The surface that this binder covers on TRAF3-interacting protein 1 is built from helices and their neighbouring loops. It offers a patch of leucine, valine, isoleucine and phenylalanine side chains, bordered by lysines and acidic residues.

The target sequence is: MTDEVRPEVIKKTQDLLGKYFKKPPLTEKLLRKPPFRFLHDIITAIIKETGFLKGLFTDEELNSDNIKDKEGKLAFLTKLIDVVKLISGANLTVRASKIVSGQEPTKTNELLQAIGKALDKK

The binder is a helical miniprotein of 70 residues, which starts as: MSREERIREARRRMERFYSPEEVEELFEYAGIEDLAEIIFLQFSDEEEIDRNLRALGRLLLRYIRERRRR

Here is the predicted structure of the unmutated complex.
């Protein structure tokens, strides 16, 4: 039995982030079990549309074709999580390894929500 | 406190934790001002602000230095 994402959590993620970009679409299916490519697309879109986090990642890191192995995915996510934890004030317990393995999607949604809240402050 | 005041105060506080060269490196990163401002907006306690600014500086300097070694 894995942790299911409650509908209100999905709706909150959609509401907090959906106003900042049109692609990728924040579908219920993707938010229930977010693959790395989906998360990478979200971060790339946020940087493109708002400038937030611009320069934190190299052009190489922002090209998903350059992040194909587990180590690259973990490095990308760890940097993202570390920065968001510092600036958010939220008690984030998400781990990069759980994201890569598709586990604990509620915690991944909480990370996305924290990013949206930070954008609202910007 | 205005955005400019928060950024100026962030730099002043970082000067207590890092050398002048390190502070220069940090403020060459284009995103430092946004991240530092958010820390001031998110935390109200002086010690929390200092702790998070110090941690932010440590993280960003590690990243900047790792890129230079490539």
């Amino acid at each position: 039995m894995t942790d299911e994402v409650r509908p209100e959590v999905i709706k909150k993620t959609q509401d907090l982030l959906g106003k900042y970009f049109k692609k990728p679409p924040l579908t219920e299916k993707l938010l229930r079990k977010p693959p790395f490519r989906f998360l990478h697309d979200i971060i790339t879109a946020i940087i493109k549309e708002t400038g937030f986090l611009k320069g934190l990642f190299t052009d190489e890191e922002l090209n998903s074709d350059n992040i194909k192995d587990k180590e690259g995915k973990l490095a990308f996510l760890t940097k993202l999580i570390d920065v968001v934890k510092l600036i958010s004030g939220a008690n984030l317990t998400v781990r990069a390894s759980k994201i890569v393995s598709g586990q604990e999607p509620t915690k991944t949604n909480e990370l996305l929500q924290a990013i949206g809240k930070a954008l609202d402050k910007k | 406190m205005s955005r400019e005041e928060r950024i100026r105060e962030a730099r002043r506080r970082m000067e207590r934790f890092y050398s002048p060269e390190e502070v220069e490196e940090l403020f060459e990163y284009a995103g430092i001002e946004d991240l530092a401002e958010i820390i001031f907006l998110q935390f109200s306690d002086e010690e929390e602000i200092d702790r998070n600014l110090r941690a932010l500086g440590r993280l960003l300097l590690r990243y900047i230095r790792e890129r230079r070694r490539r």

At the outset, the binder's third helix lays L35, I38 and I39 against the patch formed by target F52, V83 and I87, with binder D34 and Q42 making polar contacts on either side. Its fourth helix runs past target L86, D82 and K79 to T58, and binder Y29 reaches from a loop to target G55 and L56. All structures and effects described here come from computational predictions of the interface, not from measurements.

Q: What happens with Y18->F, in a loop of the binder?

A: Predicted affinity is about the same. The mutation removes a hydroxyl group from the ring, but neither tyrosine nor phenylalanine keeps up any contact with the target here. The starting design remains the running best.

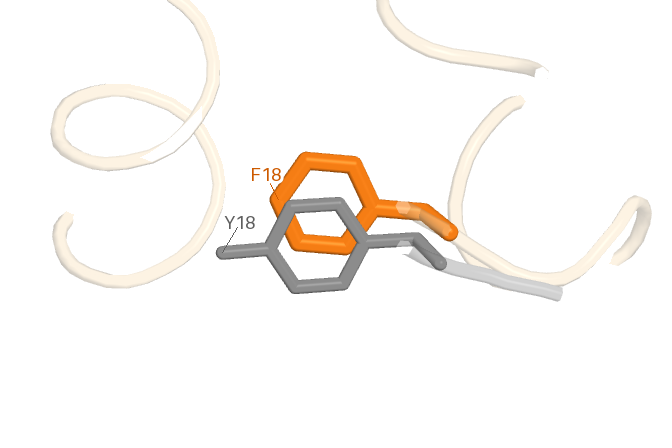
Y18->F is shown with the old side chain in gray and the new in orange; target residues, blue in close-ups, are too distant to appear. Throughout, dashed lines are the polar contacts of just the one model drawn; the description keeps to bonds found in a majority of the models.

Q: How does the design fare with Y29->R, which puts a positive charge in place of another loop tyrosine?

A: There is little change in predicted affinity. The tyrosine lies against target G55 and L56, whereas the arginine finds no lasting partner. The ring's contact therefore seems dispensable in the starting design, which stays the running best.

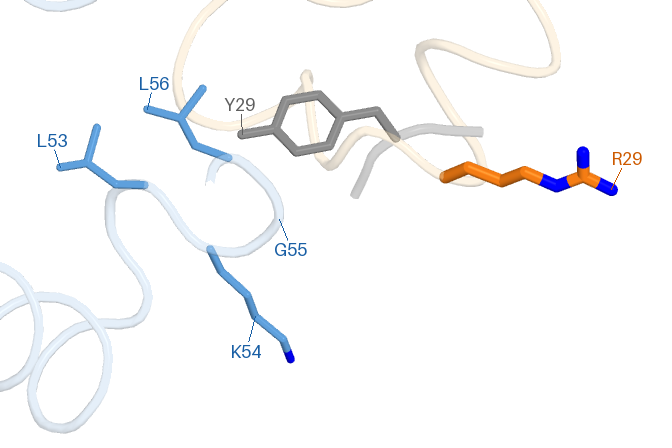
Y29->R is shown beside target L53, K54, G55 and L56.

Q: What about R67->S, near the end of the fourth helix?

A: Predicted affinity holds roughly level, and the mutation is not kept. The long arginine rests on target T58, which the short serine only grazes. That contact apparently contributes little.

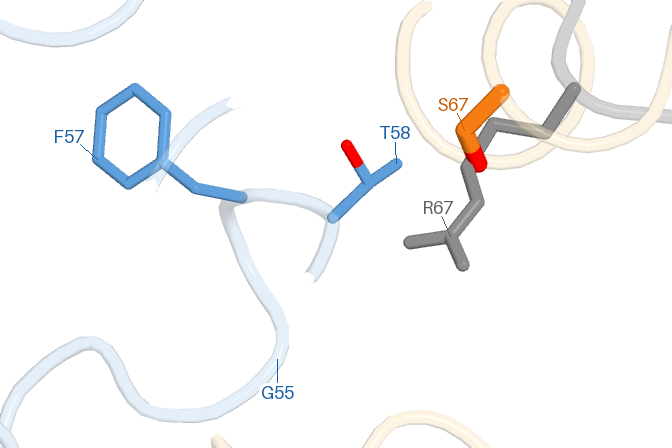
R67->S is shown with target G55, F57 and T58.

Q: One turn back along that helix, what does Y63->F do?

A: It leaves predicted affinity about where it was. The tyrosine leans on target K79, and the phenylalanine touches target L56 and V83 as well. A less polar ring suits those neighbours in principle, but a longer list of contacts need not mean a more favorable interface. The running best is unchanged.

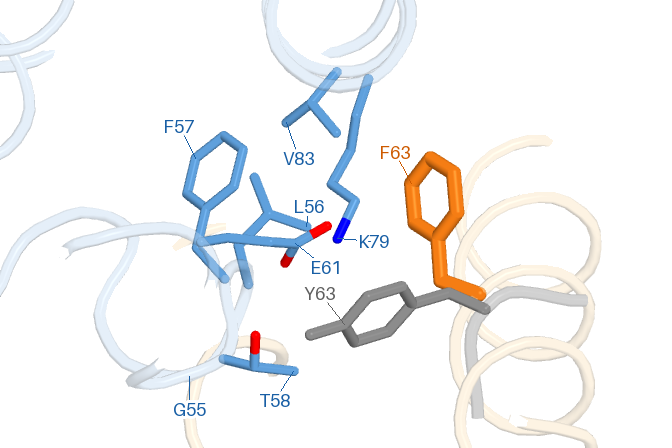
Y63->F is shown among target residues including L56, K79 and V83.

Q: Suppose the fourth helix takes a negative charge, with L60->E. What follows?

A: Predicted affinity is lower, and the leucine stays. It only brushes target L56, yet with glutamate the binder can no longer be placed reliably on the target. So slight a contact does not explain the loss. Perhaps the leucine supports the binder's own fold, or a charge is costly in these nonpolar surroundings.

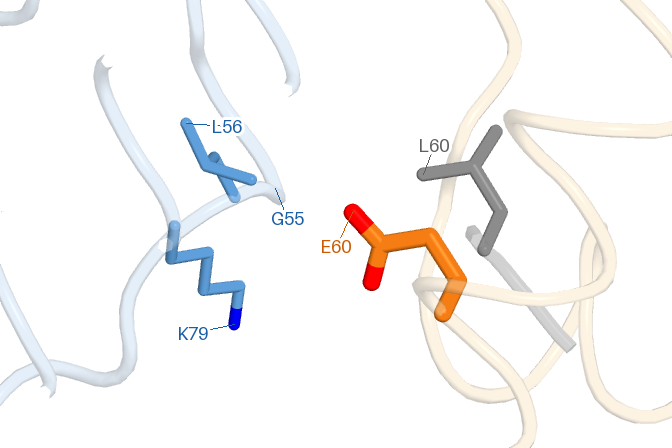
L60->E is shown with target G55, L56 and K79.

Q: Returning to the end of that helix, what comes of R67->Q?

A: Predicted affinity is essentially unchanged. Glutamine trades the arginine's contact with target T58 for glancing touches on target L56, T58, E61 and K79. Together with the serine result, this suggests that neither length nor charge matters much here. The running best keeps its arginine.

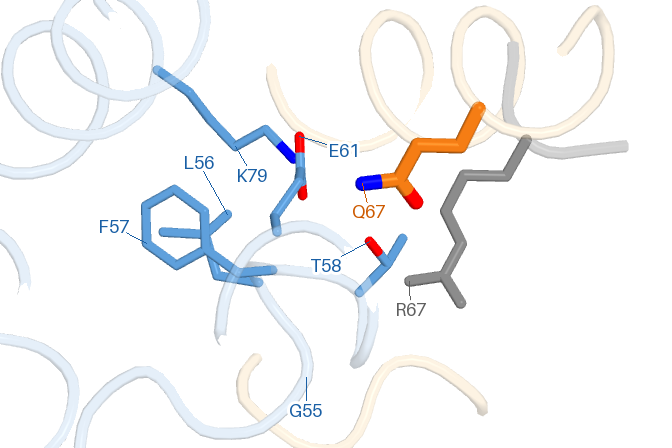
R67->Q is shown near target L56, T58, E61 and K79.

Q: In the third helix, what is the effect of I39->Y?

A: This design has lower predicted affinity and is set aside. The isoleucine fits against target I87, one branched hydrocarbon on another, while the tyrosine variant has no dependable modelled position. A plausible reading is that the large ring and its polar tip do not fit the space.

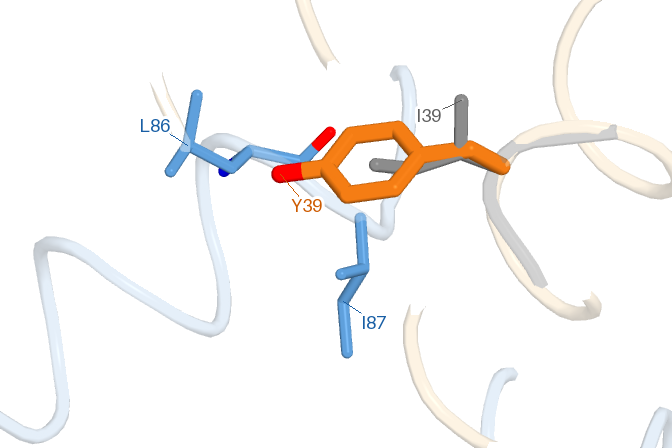
I39->Y is shown with the variant laid onto the earlier design's pose, beside target L86 and I87.

Q: And what if tyrosine goes a turn further along, as Q42->Y?

A: Predicted affinity comes out lower, so the glutamine is retained. Both residues form a hydrogen bond to the backbone of target S88, and both lie against target S88 and K121. The contacts therefore do not account for the difference, although a bulky, rigid ring may be harder to accommodate at this polar edge.

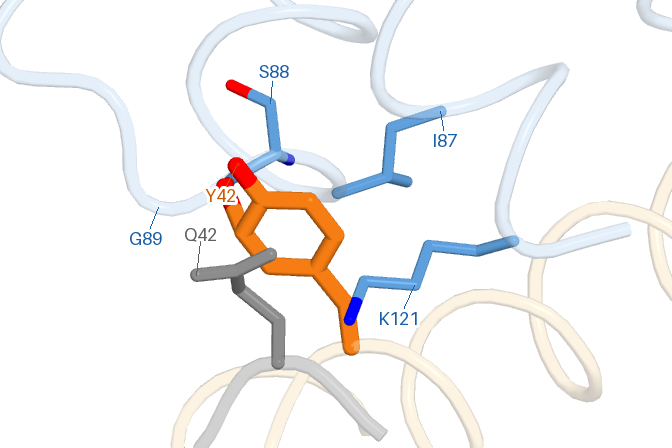
Q42->Y is shown with target I87, S88, G89 and K121.

Q: What results from F43->L/A55->L, with one mutation in a loop and one in the fourth helix?

A: Together they make no clear difference to predicted affinity. Binder L43 has a fainter contact with target G89 than the phenylalanine has, and binder L55 meets target L86 just as the alanine does. Each mutation could be neutral, or their effects could cancel. Neither is carried forward.

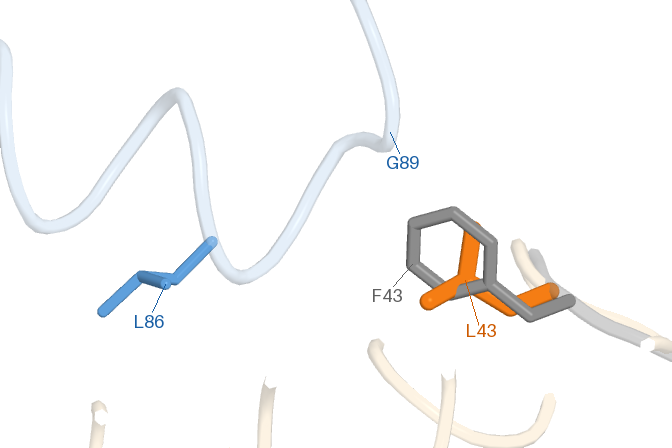
F43->L is shown with target L86 and G89.

Q: How does a larger ring do in the fourth helix, with Y63->W?

A: Predicted affinity is similar to that of the running best, which stands. Like phenylalanine, tryptophan keeps the contact with target K79 and extends to target L56 and V83. The aromatic side chains appear largely interchangeable here.

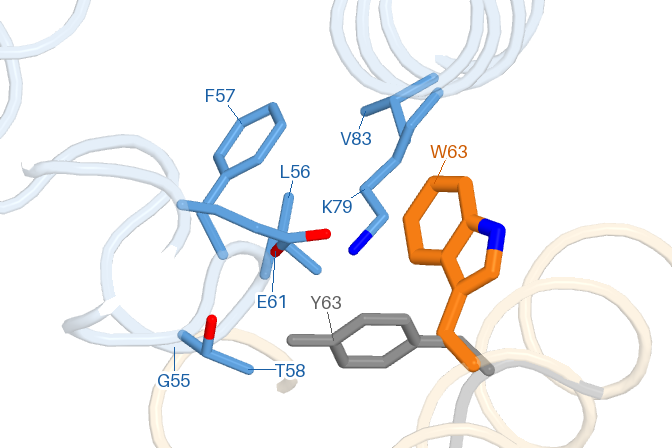
Y63->W is shown with nearby target residues, among them L56, K79 and V83.

Q: Next door, what does R62->N bring?

A: Predicted affinity hardly moves, and the mutation is dropped. The arginine only skims target D82, and the shorter asparagine has no persistent contact. Opposite charges near each other can suggest a salt bridge, but this loose pairing seems to be worth little.

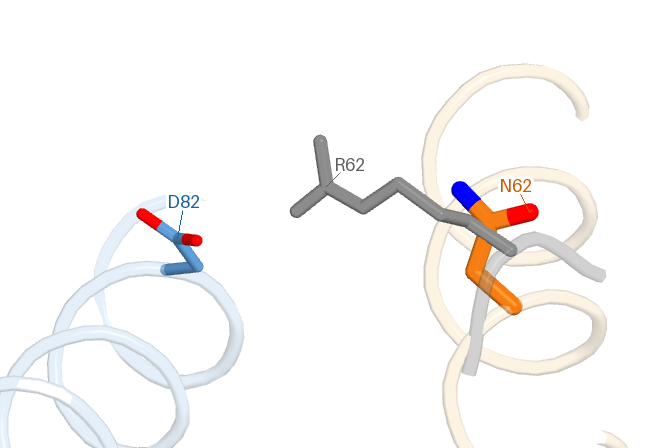
R62->N is shown with target D82.

Q: What happens when the loop after the third helix takes F43->R?

A: The design is about even with the running best in predicted affinity and does not replace it. Where phenylalanine rests on target G89, arginine donates hydrogen bonds to the backbone of target L86 and I87. Binder I38 also gains contact with target A118, but binder Q42 loses its hydrogen bond to target S88. The gains and losses may offset one another.

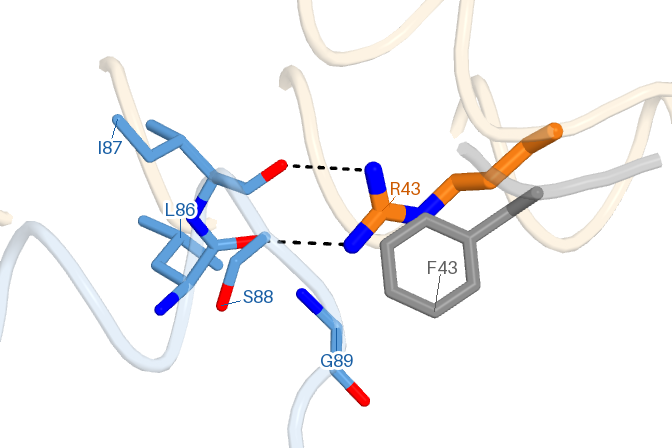
F43->R is shown alongside target L86, I87, S88 and G89.

Q: And what does arginine do in the fourth helix, as N52->R?

A: Predicted affinity is much higher, and this design becomes the running best. The asparagine scarcely reaches target L86, whereas the arginine forms hydrogen bonds to the backbone of target K85 and L86. These residues lie near the end of a target helix, where carbonyl oxygens often lack their usual helical partners. A long, positively charged donor suits such a place, which probably explains the gain.

The rest of the interface adjusts too. Binder I38 picks up target A118, binder Q42 loses its hydrogen bond and packing with target S88, and binder L59 loses contact with target V83.

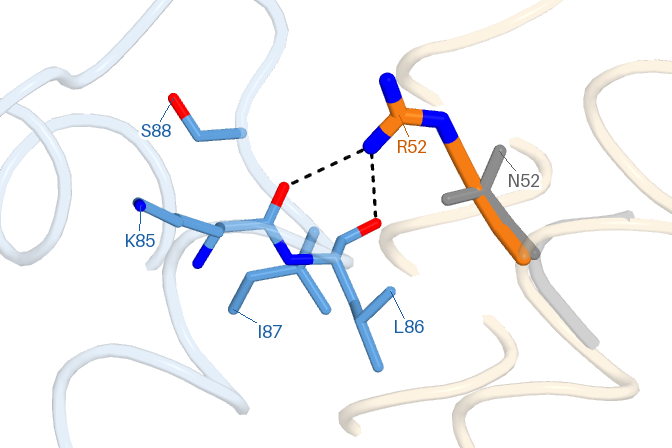
N52->R is shown with target K85, L86, I87 and S88.

Q: With R52 now in the binder, what is the result of Y63->I?

A: Predicted affinity is higher, and I63 joins R52 in the running best. In this background the tyrosine touches target L56 and K79, while isoleucine keeps only K79. Binder L59 shifts from target L86 back to V83, and binder R67 gains a hydrogen bond to the backbone of target L56, though it also approaches the like charge of target K79.

The smaller side chain may let the helix settle more favorably. The aromatic replacements were tested without R52, so they are not a strict comparison.

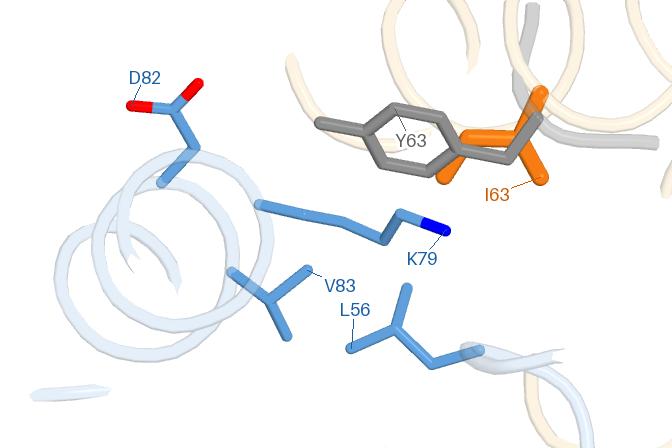
Y63->I is shown with target L56, K79, D82 and V83.

Q: Back in the third helix, how does I38->Q/Q42->N turn out?

A: The pair gives higher predicted affinity, and both mutations enter the running best. Binder Q38 preserves the isoleucine's contacts with target F52, I87 and A118 and adds a hydrogen bond to the A118 backbone. Binder N42 keeps the bond that Q42 by now makes to the backbone of target I87, and it forms a hydrogen bond with target K121 in place of simple packing.

Elsewhere, binder D34 gains contact with target F52, and binder R52 gives up a bond to the backbone of target S88. Both new amides seem well matched to the polar rim of the patch, but this design cannot divide the credit between them.

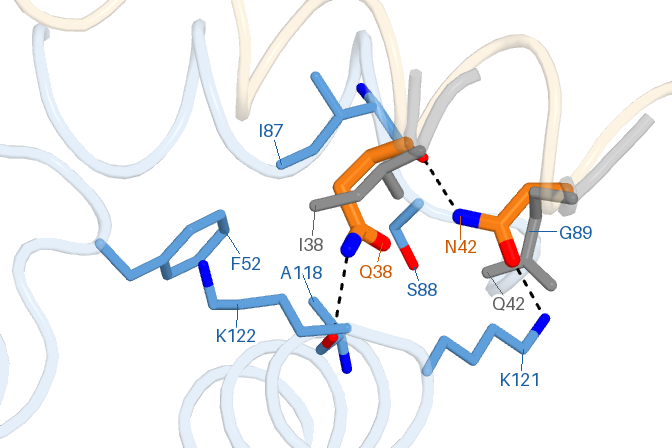
I38->Q/Q42->N is shown with target residues including F52, I87, A118 and K121.

Q: In this new setting, what does R67->I do at the end of the fourth helix?

A: Predicted affinity stays much the same, and the arginine remains. Isoleucine keeps the contact with target T58 but cannot make the arginine's hydrogen bonds to the backbone of target G55 and L56. It also removes the positive charge near target K79, while binder I63 gains packing with target L56 and binder D34 with target K122. Less repulsion and added packing may balance the lost bonds, or this position may simply matter little.

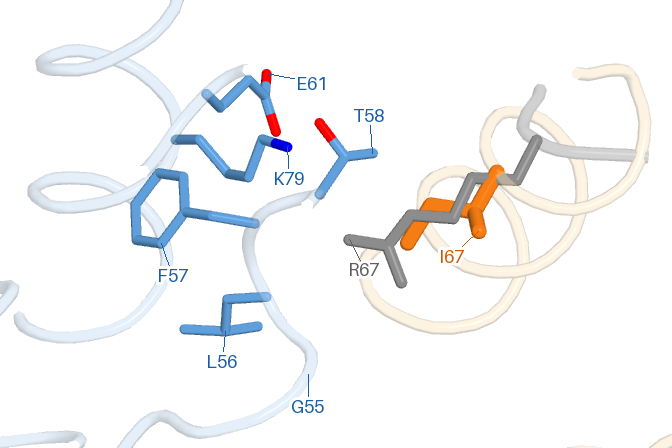
R67->I is shown near target G55, L56, T58 and K79.

Q: What follows from Q38->A in the third helix?

A: Predicted affinity is lower, so Q38 is kept. Alanine still touches target I87, but it loses target F52 and A118, along with the backbone hydrogen bond. This suggests that the glutamine's reach is useful. It does not separate packing from hydrogen bonding, or show that glutamine alone improves on isoleucine.

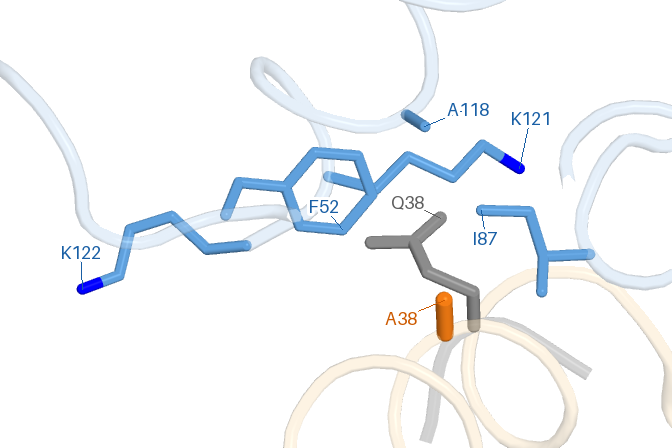
Q38->A is shown with target F52, I87, A118, K121 and K122.

Q: How does the design fare with Y29->W/R52->Y, in a loop and the fourth helix?

A: Its predicted affinity is much lower, and neither mutation is kept. Binder Y29 by now forms hydrogen bonds to the backbone of target G55 and L56, whereas tryptophan merely lies against them. Likewise, binder Y52 rests on target L86 without the arginine's bonds to the backbone of target K85 and L86. Added packing between binder D34 and target K122 evidently does not compensate. The earlier gain from N52->R makes the loss of arginine a likely cause, but the tryptophan may contribute too.

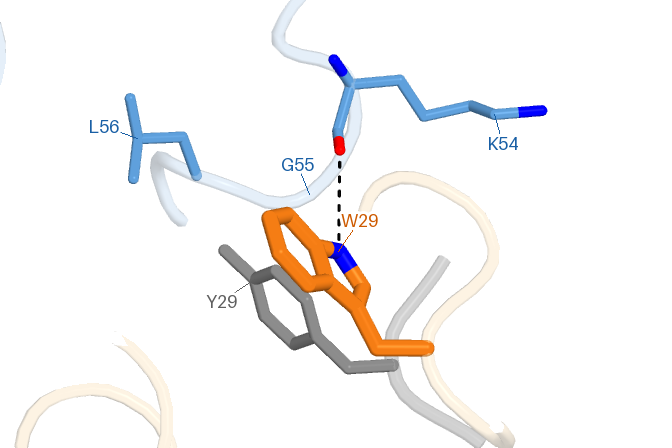
Y29->W is shown with target K54, G55 and L56.

The best design overall carries I38->Q/Q42->N/N52->R/Y63->I. Its predicted affinity is much higher than that of the starting design, and its interface is modelled with confidence.

Its sequence is: MSREERIREARRRMERFYSPEEVEELFEYAGIEDLAEQIFLNFSDEEEIDRRLRALGRLLLRIIRERRRR

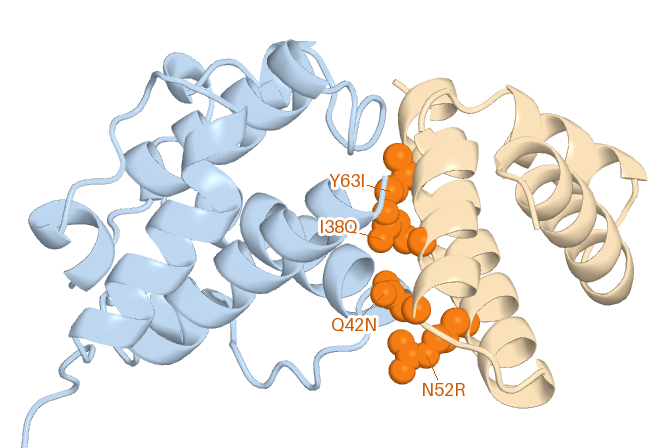
The whole final complex is shown with the target in pale blue, the binder in pale orange and the side chains that differ from the start as orange spheres.

What, then, does this target want from a binder? The predictions favor a nonpolar centre surrounded by hydrogen bonds, especially to the target's backbone. Binder L35, I39, A55, L56 and L59 supply that centre, covering target F52, V83, L86 and I87. The clearest single preference is for arginine at binder position 52, reaching the backbone of target K85 and L86. Binder Q38 and N42 are favored as a pair, bonding to target A118, I87 and K121, and with R52 present, isoleucine is preferred to tyrosine at position 63.

Binder positions 18, 43, 62 and 67 tolerate the replacements tried, as does position 29 in the starting design. The predictions argue against tyrosine at 39 or 42, glutamate at 60, alanine at 38, and the combination of tryptophan at 29 with tyrosine at 52. On this surface, they favor aliphatic packing and well-placed hydrogen bond donors over added aromatic bulk.